# Designing a minibinder against a Rhodanobacteraceae response regulator

The target is a Rhodanobacteraceae response regulator containing CheY-like receiver, AAA-type ATPase, and DNA-binding domains.

Target sequence, possibly a single domain: MVHQQTLDAPTVQTSEKTTCLLVEDNAFVSDAYQIVLEGGGFRVCQVAASEPDAIDAILTRRPDVALVDIDIDGGDSLGVATALIAKDVPVAFVTGHPRSVLPAPFSTLPYLQKPVSRAALLALVQRLEEMRDR

Starting binder: SPEEDRAGLEALIRLLQPALRVLRRARARFYQADRRFYRAIRRGESREIIDQAEREADEAYERYRKLRRHYPGLAEQLMRVARAIQ

Every structure and binding effect described here is computed, and none has been measured.

Trial 1. Problem: What follows from changing the binder's F to Y at position 30, in helix 1? Solution: The modelled interaction gets stronger, and this variant becomes the running best. F30 rests against target R43 and C45, whereas Y30 only brushes target R43, V44, C45 and R61. Binder Y31 also shifts its packing from target V44 to Q46. A hydroxyl may suit the polar surroundings of these arginines, though no new hydrogen bond accounts for the gain.

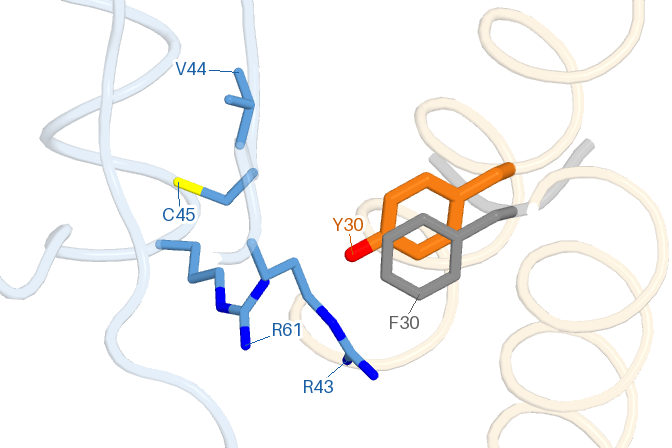
F to Y at position 30, with the old side chain gray, the new one orange, and target R43, V44, C45 and R61 blue. Here and below, any dashes link polar atoms that lie close in one sampled model; the text goes by what most predictions agree on, which may be fewer bonds.

Trial 2. Problem: How does the binder fare with A to L at position 75, in helix 3? Solution: It is expected to be a much weaker binder, so alanine stays. A75 lightly touches target I35 and V36, and the leucine variant cannot be placed reliably on the target. Leucine matches this nonpolar surface chemically, so its size is the likelier difficulty.

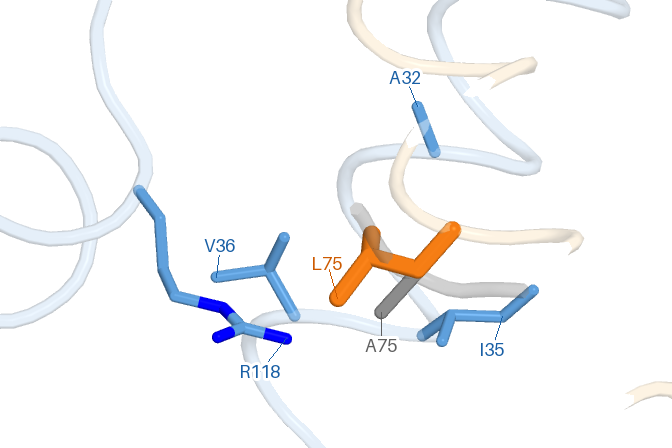
A to L at position 75, with target A32, I35, V36 and R118.

Trial 3. Problem: What does Y to K at position 61, in the binder's second helix, do? Solution: The substitution is expected to hurt badly and is dropped. Y61 hydrogen-bonds to target K17 and E38 and lies against R43. With lysine, no dependable bound arrangement emerges. Plausibly, losing the ring and bringing a positive charge near target K17 and R43 outweighs any attraction to E38.

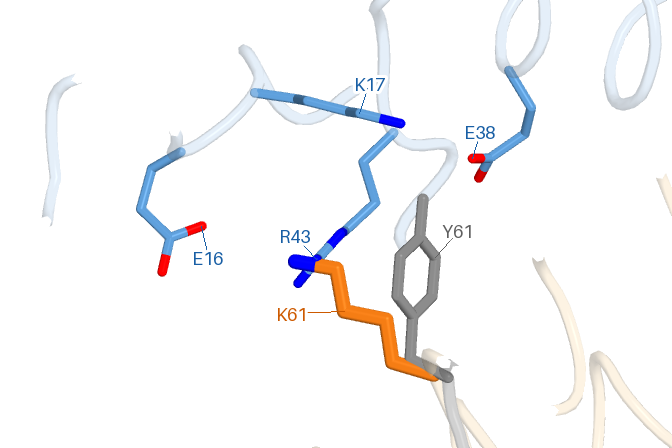
Y to K at position 61, overlaid on the earlier design's pose, with target E16, K17, E38 and R43.

Trial 4. Problem: What happens with L to F at position 23, in binder helix 1? Solution: The modelled interaction gets much weaker, and leucine is retained. L23 only grazes target I35, yet the phenylalanine variant has no well-defined placement. That light contact explains little, though the ring might crowd the interface or the binder's own helices.

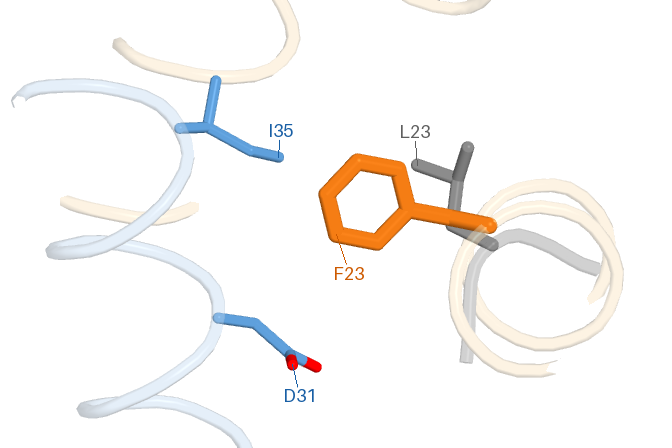
L to F at position 23, beside target D31 and I35.

Trial 5. Problem: How does L to V at position 78, in binder helix 3, compare with the running best? Solution: A much weaker binder is expected, so L78 stays. Leucine sits against target D31, A32 and I35, while valine meets F28, A32 and I35. Binder L20 loses target D31, although binder L16, Y31 and Y64 gain packing. The shorter, beta-branched valine probably fills this site less well, and it is also less favorable in a helix.

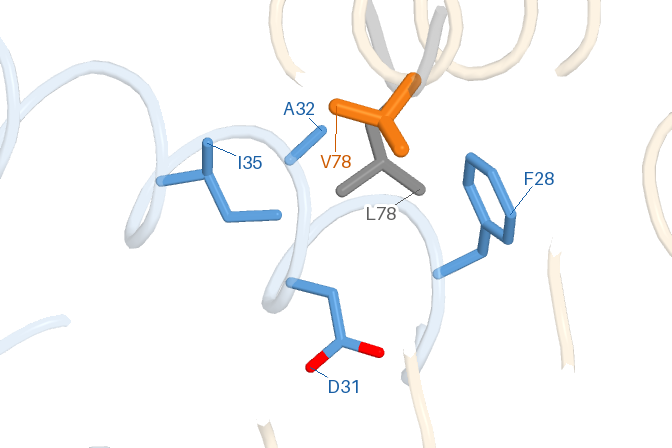
L to V at position 78, with target F28, D31, A32 and I35.

Trial 6. Problem: What comes of I to F at position 85, at the end of binder helix 3? Solution: The modelled interaction is essentially unchanged, and the running best keeps isoleucine. The ring exchanges contact with target V29 for N26 and F28. Meanwhile, binder A75 gains packing on target I35, and binder Q86 loses target V29. Gains and losses appear to cancel.

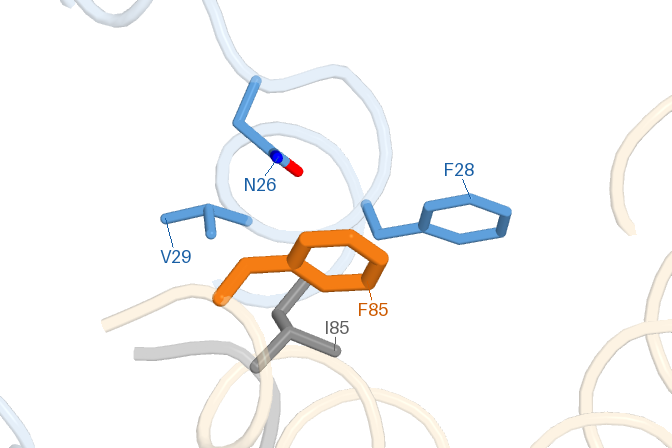
I to F at position 85, near target N26, F28 and V29.

Trial 7. Problem: What is the effect of R to Q at position 27, in binder helix 1? Solution: It is expected to hurt, and arginine remains. Glutamine preserves the hydrogen bond to target Q34 but gives up arginine's packing on that residue and its salt bridge to target D31. New contact between binder Y64 and target E38 apparently does not make up the difference.

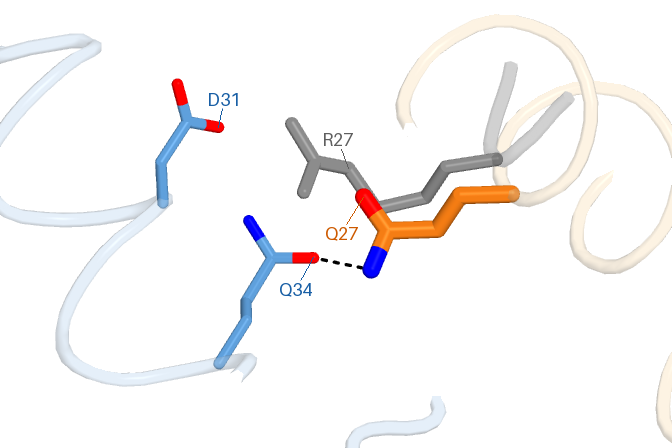
R to Q at position 27, with target D31 and Q34.

Trial 8. Problem: What if the binder takes both Y to F at position 30 and K to R at position 66, in helix 2? Solution: The modelled interaction gets weaker, and neither is kept. F30 settles against target R43 in place of tyrosine's lighter, wider contacts, while neither side chain at 66 steadily touches the target. Binder L78 loses target D31, although binder R24 and Y64 gain packing. The result agrees with the preference for tyrosine in trial 1, but R66 may contribute too.

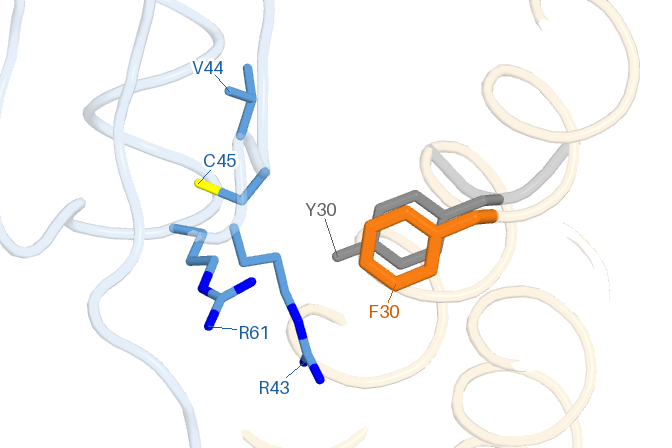
Y to F at position 30, with target R43, V44, C45 and R61.

Trial 9. Problem: How do Y to I at position 61 and R to F at position 68, both in binder helix 2, fare together? Solution: The pair is expected to hurt greatly and is discarded. In the running best, Y61 hydrogen-bonds to target K17 and E38, and R68 forms a salt bridge with that same glutamate. The variant's placement is uncertain. Nonpolar side chains cannot make those bonds, a likely cause, though the separate effects are unknown.

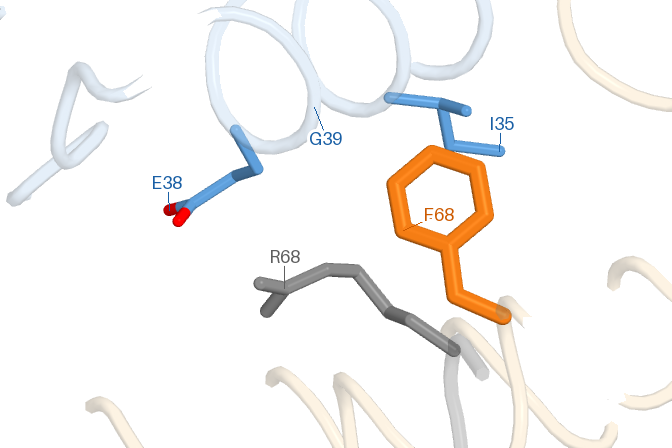
R to F at position 68, beside target I35, E38 and G39.

Trial 10. Problem: What results from L to F at position 74 with A to L at position 75, in binder helix 3? Solution: This is expected to be a far weaker binder, so the running best stands. L74 ordinarily leans on target I35, with A75 alongside, but enlarging both leaves no trustworthy model of the complex. L75 alone has a similar effect in trial 2, so little can be concluded about F74.

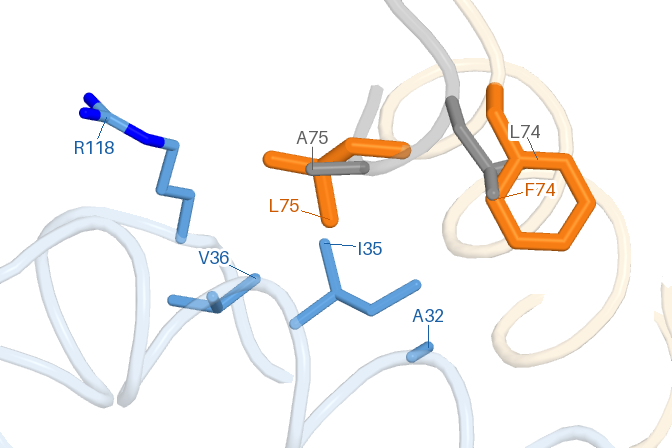
L to F at position 74 and A to L at position 75, with target A32, I35, V36 and R118.

Trial 11. Problem: What does the binder make of A to Y at position 75? Solution: The modelled interaction becomes far weaker, and alanine is kept. Where alanine skims target I35 and V36, tyrosine yields no reliable fit. Its ring probably needs more room than this surface allows.

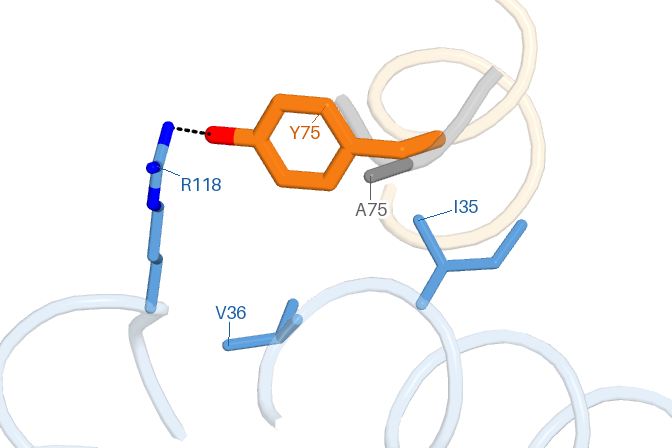
A to Y at position 75, with target I35, V36 and R118.

Trial 12. Problem: What happens when R to H at position 27 accompanies A to L at position 53, in binder helix 2? Solution: A stronger binder is expected, and both substitutions enter the running best. H27 loses the salt bridge to target D31 but keeps the hydrogen bond and packing with Q34, and adds a hydrogen bond to the target's V44 backbone. Position 53 has no steady target contact before or after. Binder Y64 takes over from Y31 in hydrogen-bonding to target Q34, and packing grows at binder Y64 and R68 while shrinking at Y31 and L78. Histidine may compensate for the lost salt bridge in a way glutamine cannot, but its effect is not separated from that of L53.

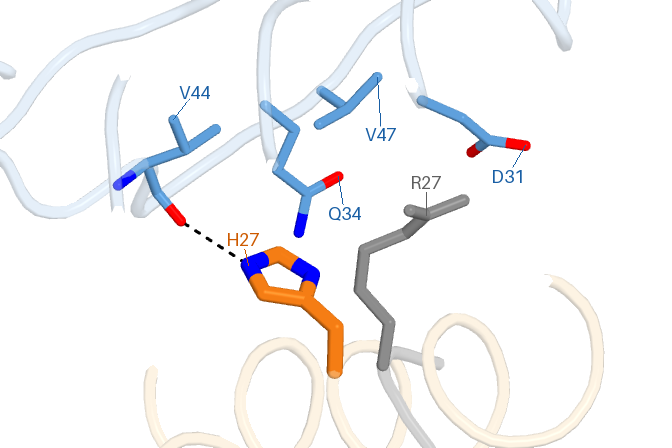
R to H at position 27, with target D31, Q34, V44 and V47.

Trial 13. Problem: How does the binder respond to R to W at position 42, in helix 1, plus A to I at position 75? Solution: Together they are expected to hurt severely, and both are left behind. R42 only brushes target L59 and T60, while A75 now nestles against target V36. The variant has no convincing bound position. Crowding at 75 would fit earlier trials, but tryptophan may also matter.

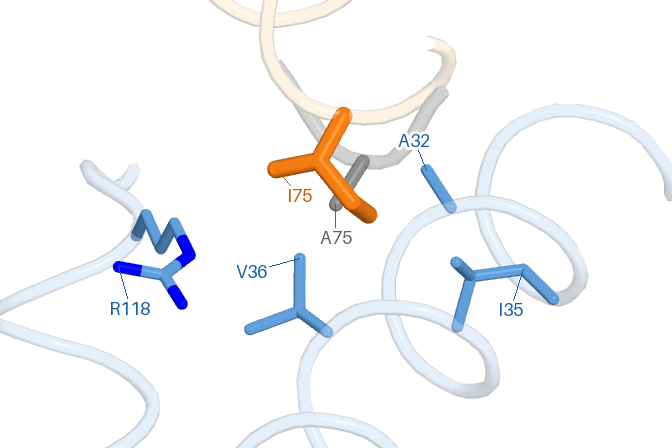
A to I at position 75, overlaid on the earlier design's pose, with target A32, I35, V36 and R118.

Trial 14. Problem: What follows from L to F at position 20, in binder helix 1? Solution: The modelled interaction gets much weaker, so leucine stays. Both side chains lie against target F28 and D31, and the contacts do not explain the difference.

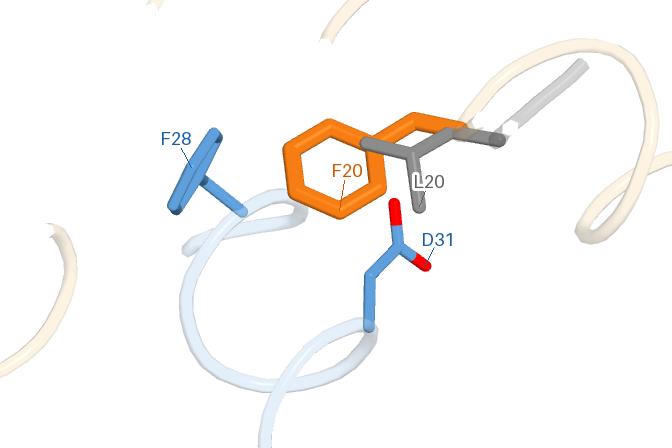
L to F at position 20, beside target F28 and D31.

Trial 15. Problem: What is the effect of D to K at position 34, in binder helix 1? Solution: The variant is expected to be a far weaker binder and is set aside. D34 forms a salt bridge with target R61, and with lysine the complex cannot be modelled with confidence. Reversing the charge probably turns attraction into repulsion.

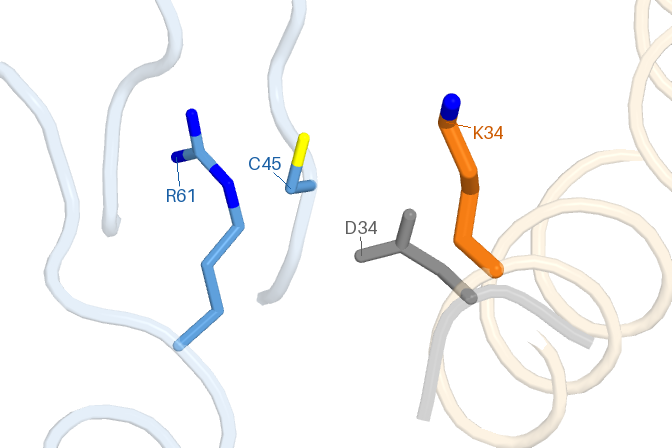
D to K at position 34, with target C45 and R61.

Trial 16. Problem: How does Y to W at position 64, in binder helix 2, turn out? Solution: It is expected to hurt, and tyrosine is retained. Tryptophan lies against target Q34 and E38 but lacks tyrosine's hydrogen bond to Q34, and binder R68 loses its salt bridge to target E38. The extra packing seems a poor exchange for these polar bonds.

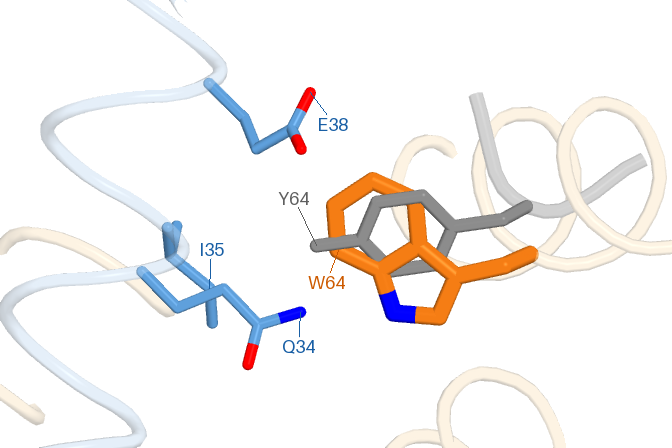
Y to W at position 64, with target Q34, I35 and E38.

Trial 17. Problem: What comes of Q to E at position 17, in binder helix 1? Solution: The modelled interaction gets stronger, and E17 joins the running best. Glutamine just grazes target F28, and glutamate has no steady target contact, so direct contacts offer no explanation. The negative charge might help stabilize this arginine-rich binder.

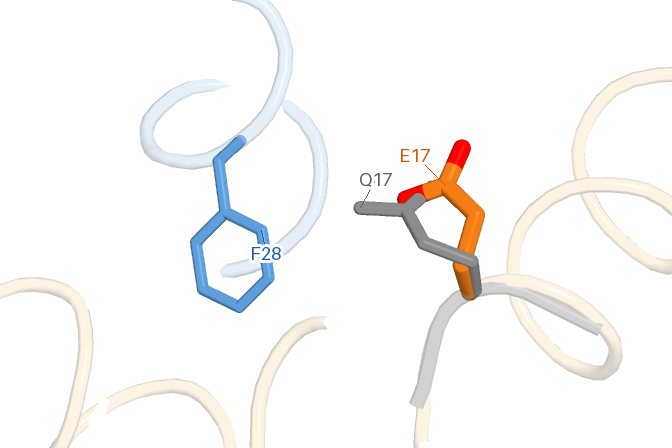
Q to E at position 17, with target F28.

Trial 18. Problem: With binder H27, L53 and E17 in place, what does A to L at position 75 do? Solution: A much weaker binder is expected, and alanine stays. Leucine reaches target I35 as well as V36, but binder L78 loses target I35, and binder M79 loses target Y33 and V116. Although binder E17 and L78 gain contact with target F28 and D31 respectively, the larger side chain seems to disturb the seating of helix 3.

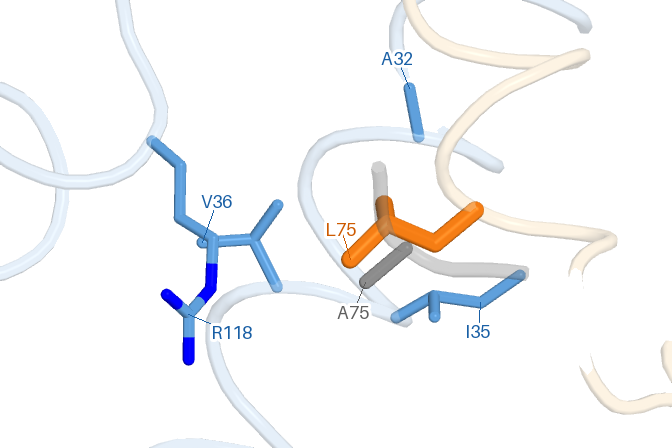
A to L at position 75, alongside target A32, I35, V36 and R118.

The best design overall comes from trial 17. It carries Q to E at position 17, R to H at position 27, F to Y at position 30 and A to L at position 53. It is expected to be a much stronger binder than the starting design, and its interface is predicted with confidence.

Final binder: SPEEDRAGLEALIRLLEPALRVLRRAHARYYQADRRFYRAIRRGESREIIDQLEREADEAYERYRKLRRHYPGLAEQLMRVARAIQ

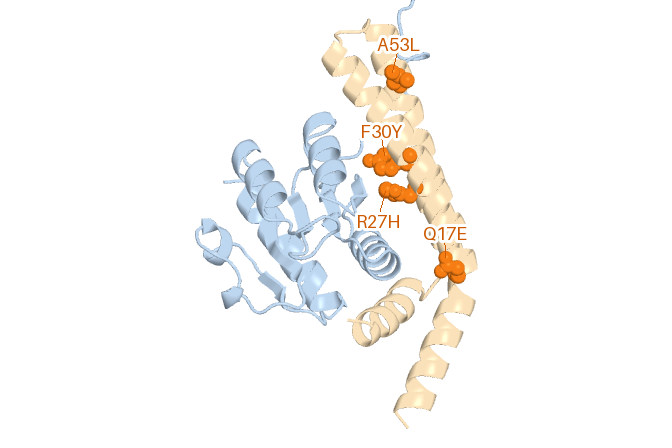
The whole final complex, with the target pale blue, the binder pale orange, and side chains that differ from the start as orange spheres.

The predictions favor closely fitted nonpolar side chains over target F28, V29, A32, I35 and V36. That means leucine at binder positions 20 and 78 and a small alanine at 75, supported by binder I13, L74, M79 and V81. Position 85 accepts isoleucine or phenylalanine.

Across the polar part of the site, they favor matched charges and hydrogen bonds. Binder R24, D34, R35 and R68 pair with target D31, R61, D56 and E38, respectively. Tyrosine at binder position 61 bonds to target K17 and E38, tyrosine at 64 bonds to target Q34, and tyrosine at 30 suits the surface around target R43 and C45. Binder H27, which links target Q34 and the V44 backbone, is favored in combination with binder L53, and glutamate is favored at 17 without steady contact.

The predictions argue against bulk at binder position 75, phenylalanine at 20 or 23, valine at 78, lysine at 34 or 61, glutamine at 27, tryptophan at 64, and making 61 and 68 nonpolar together.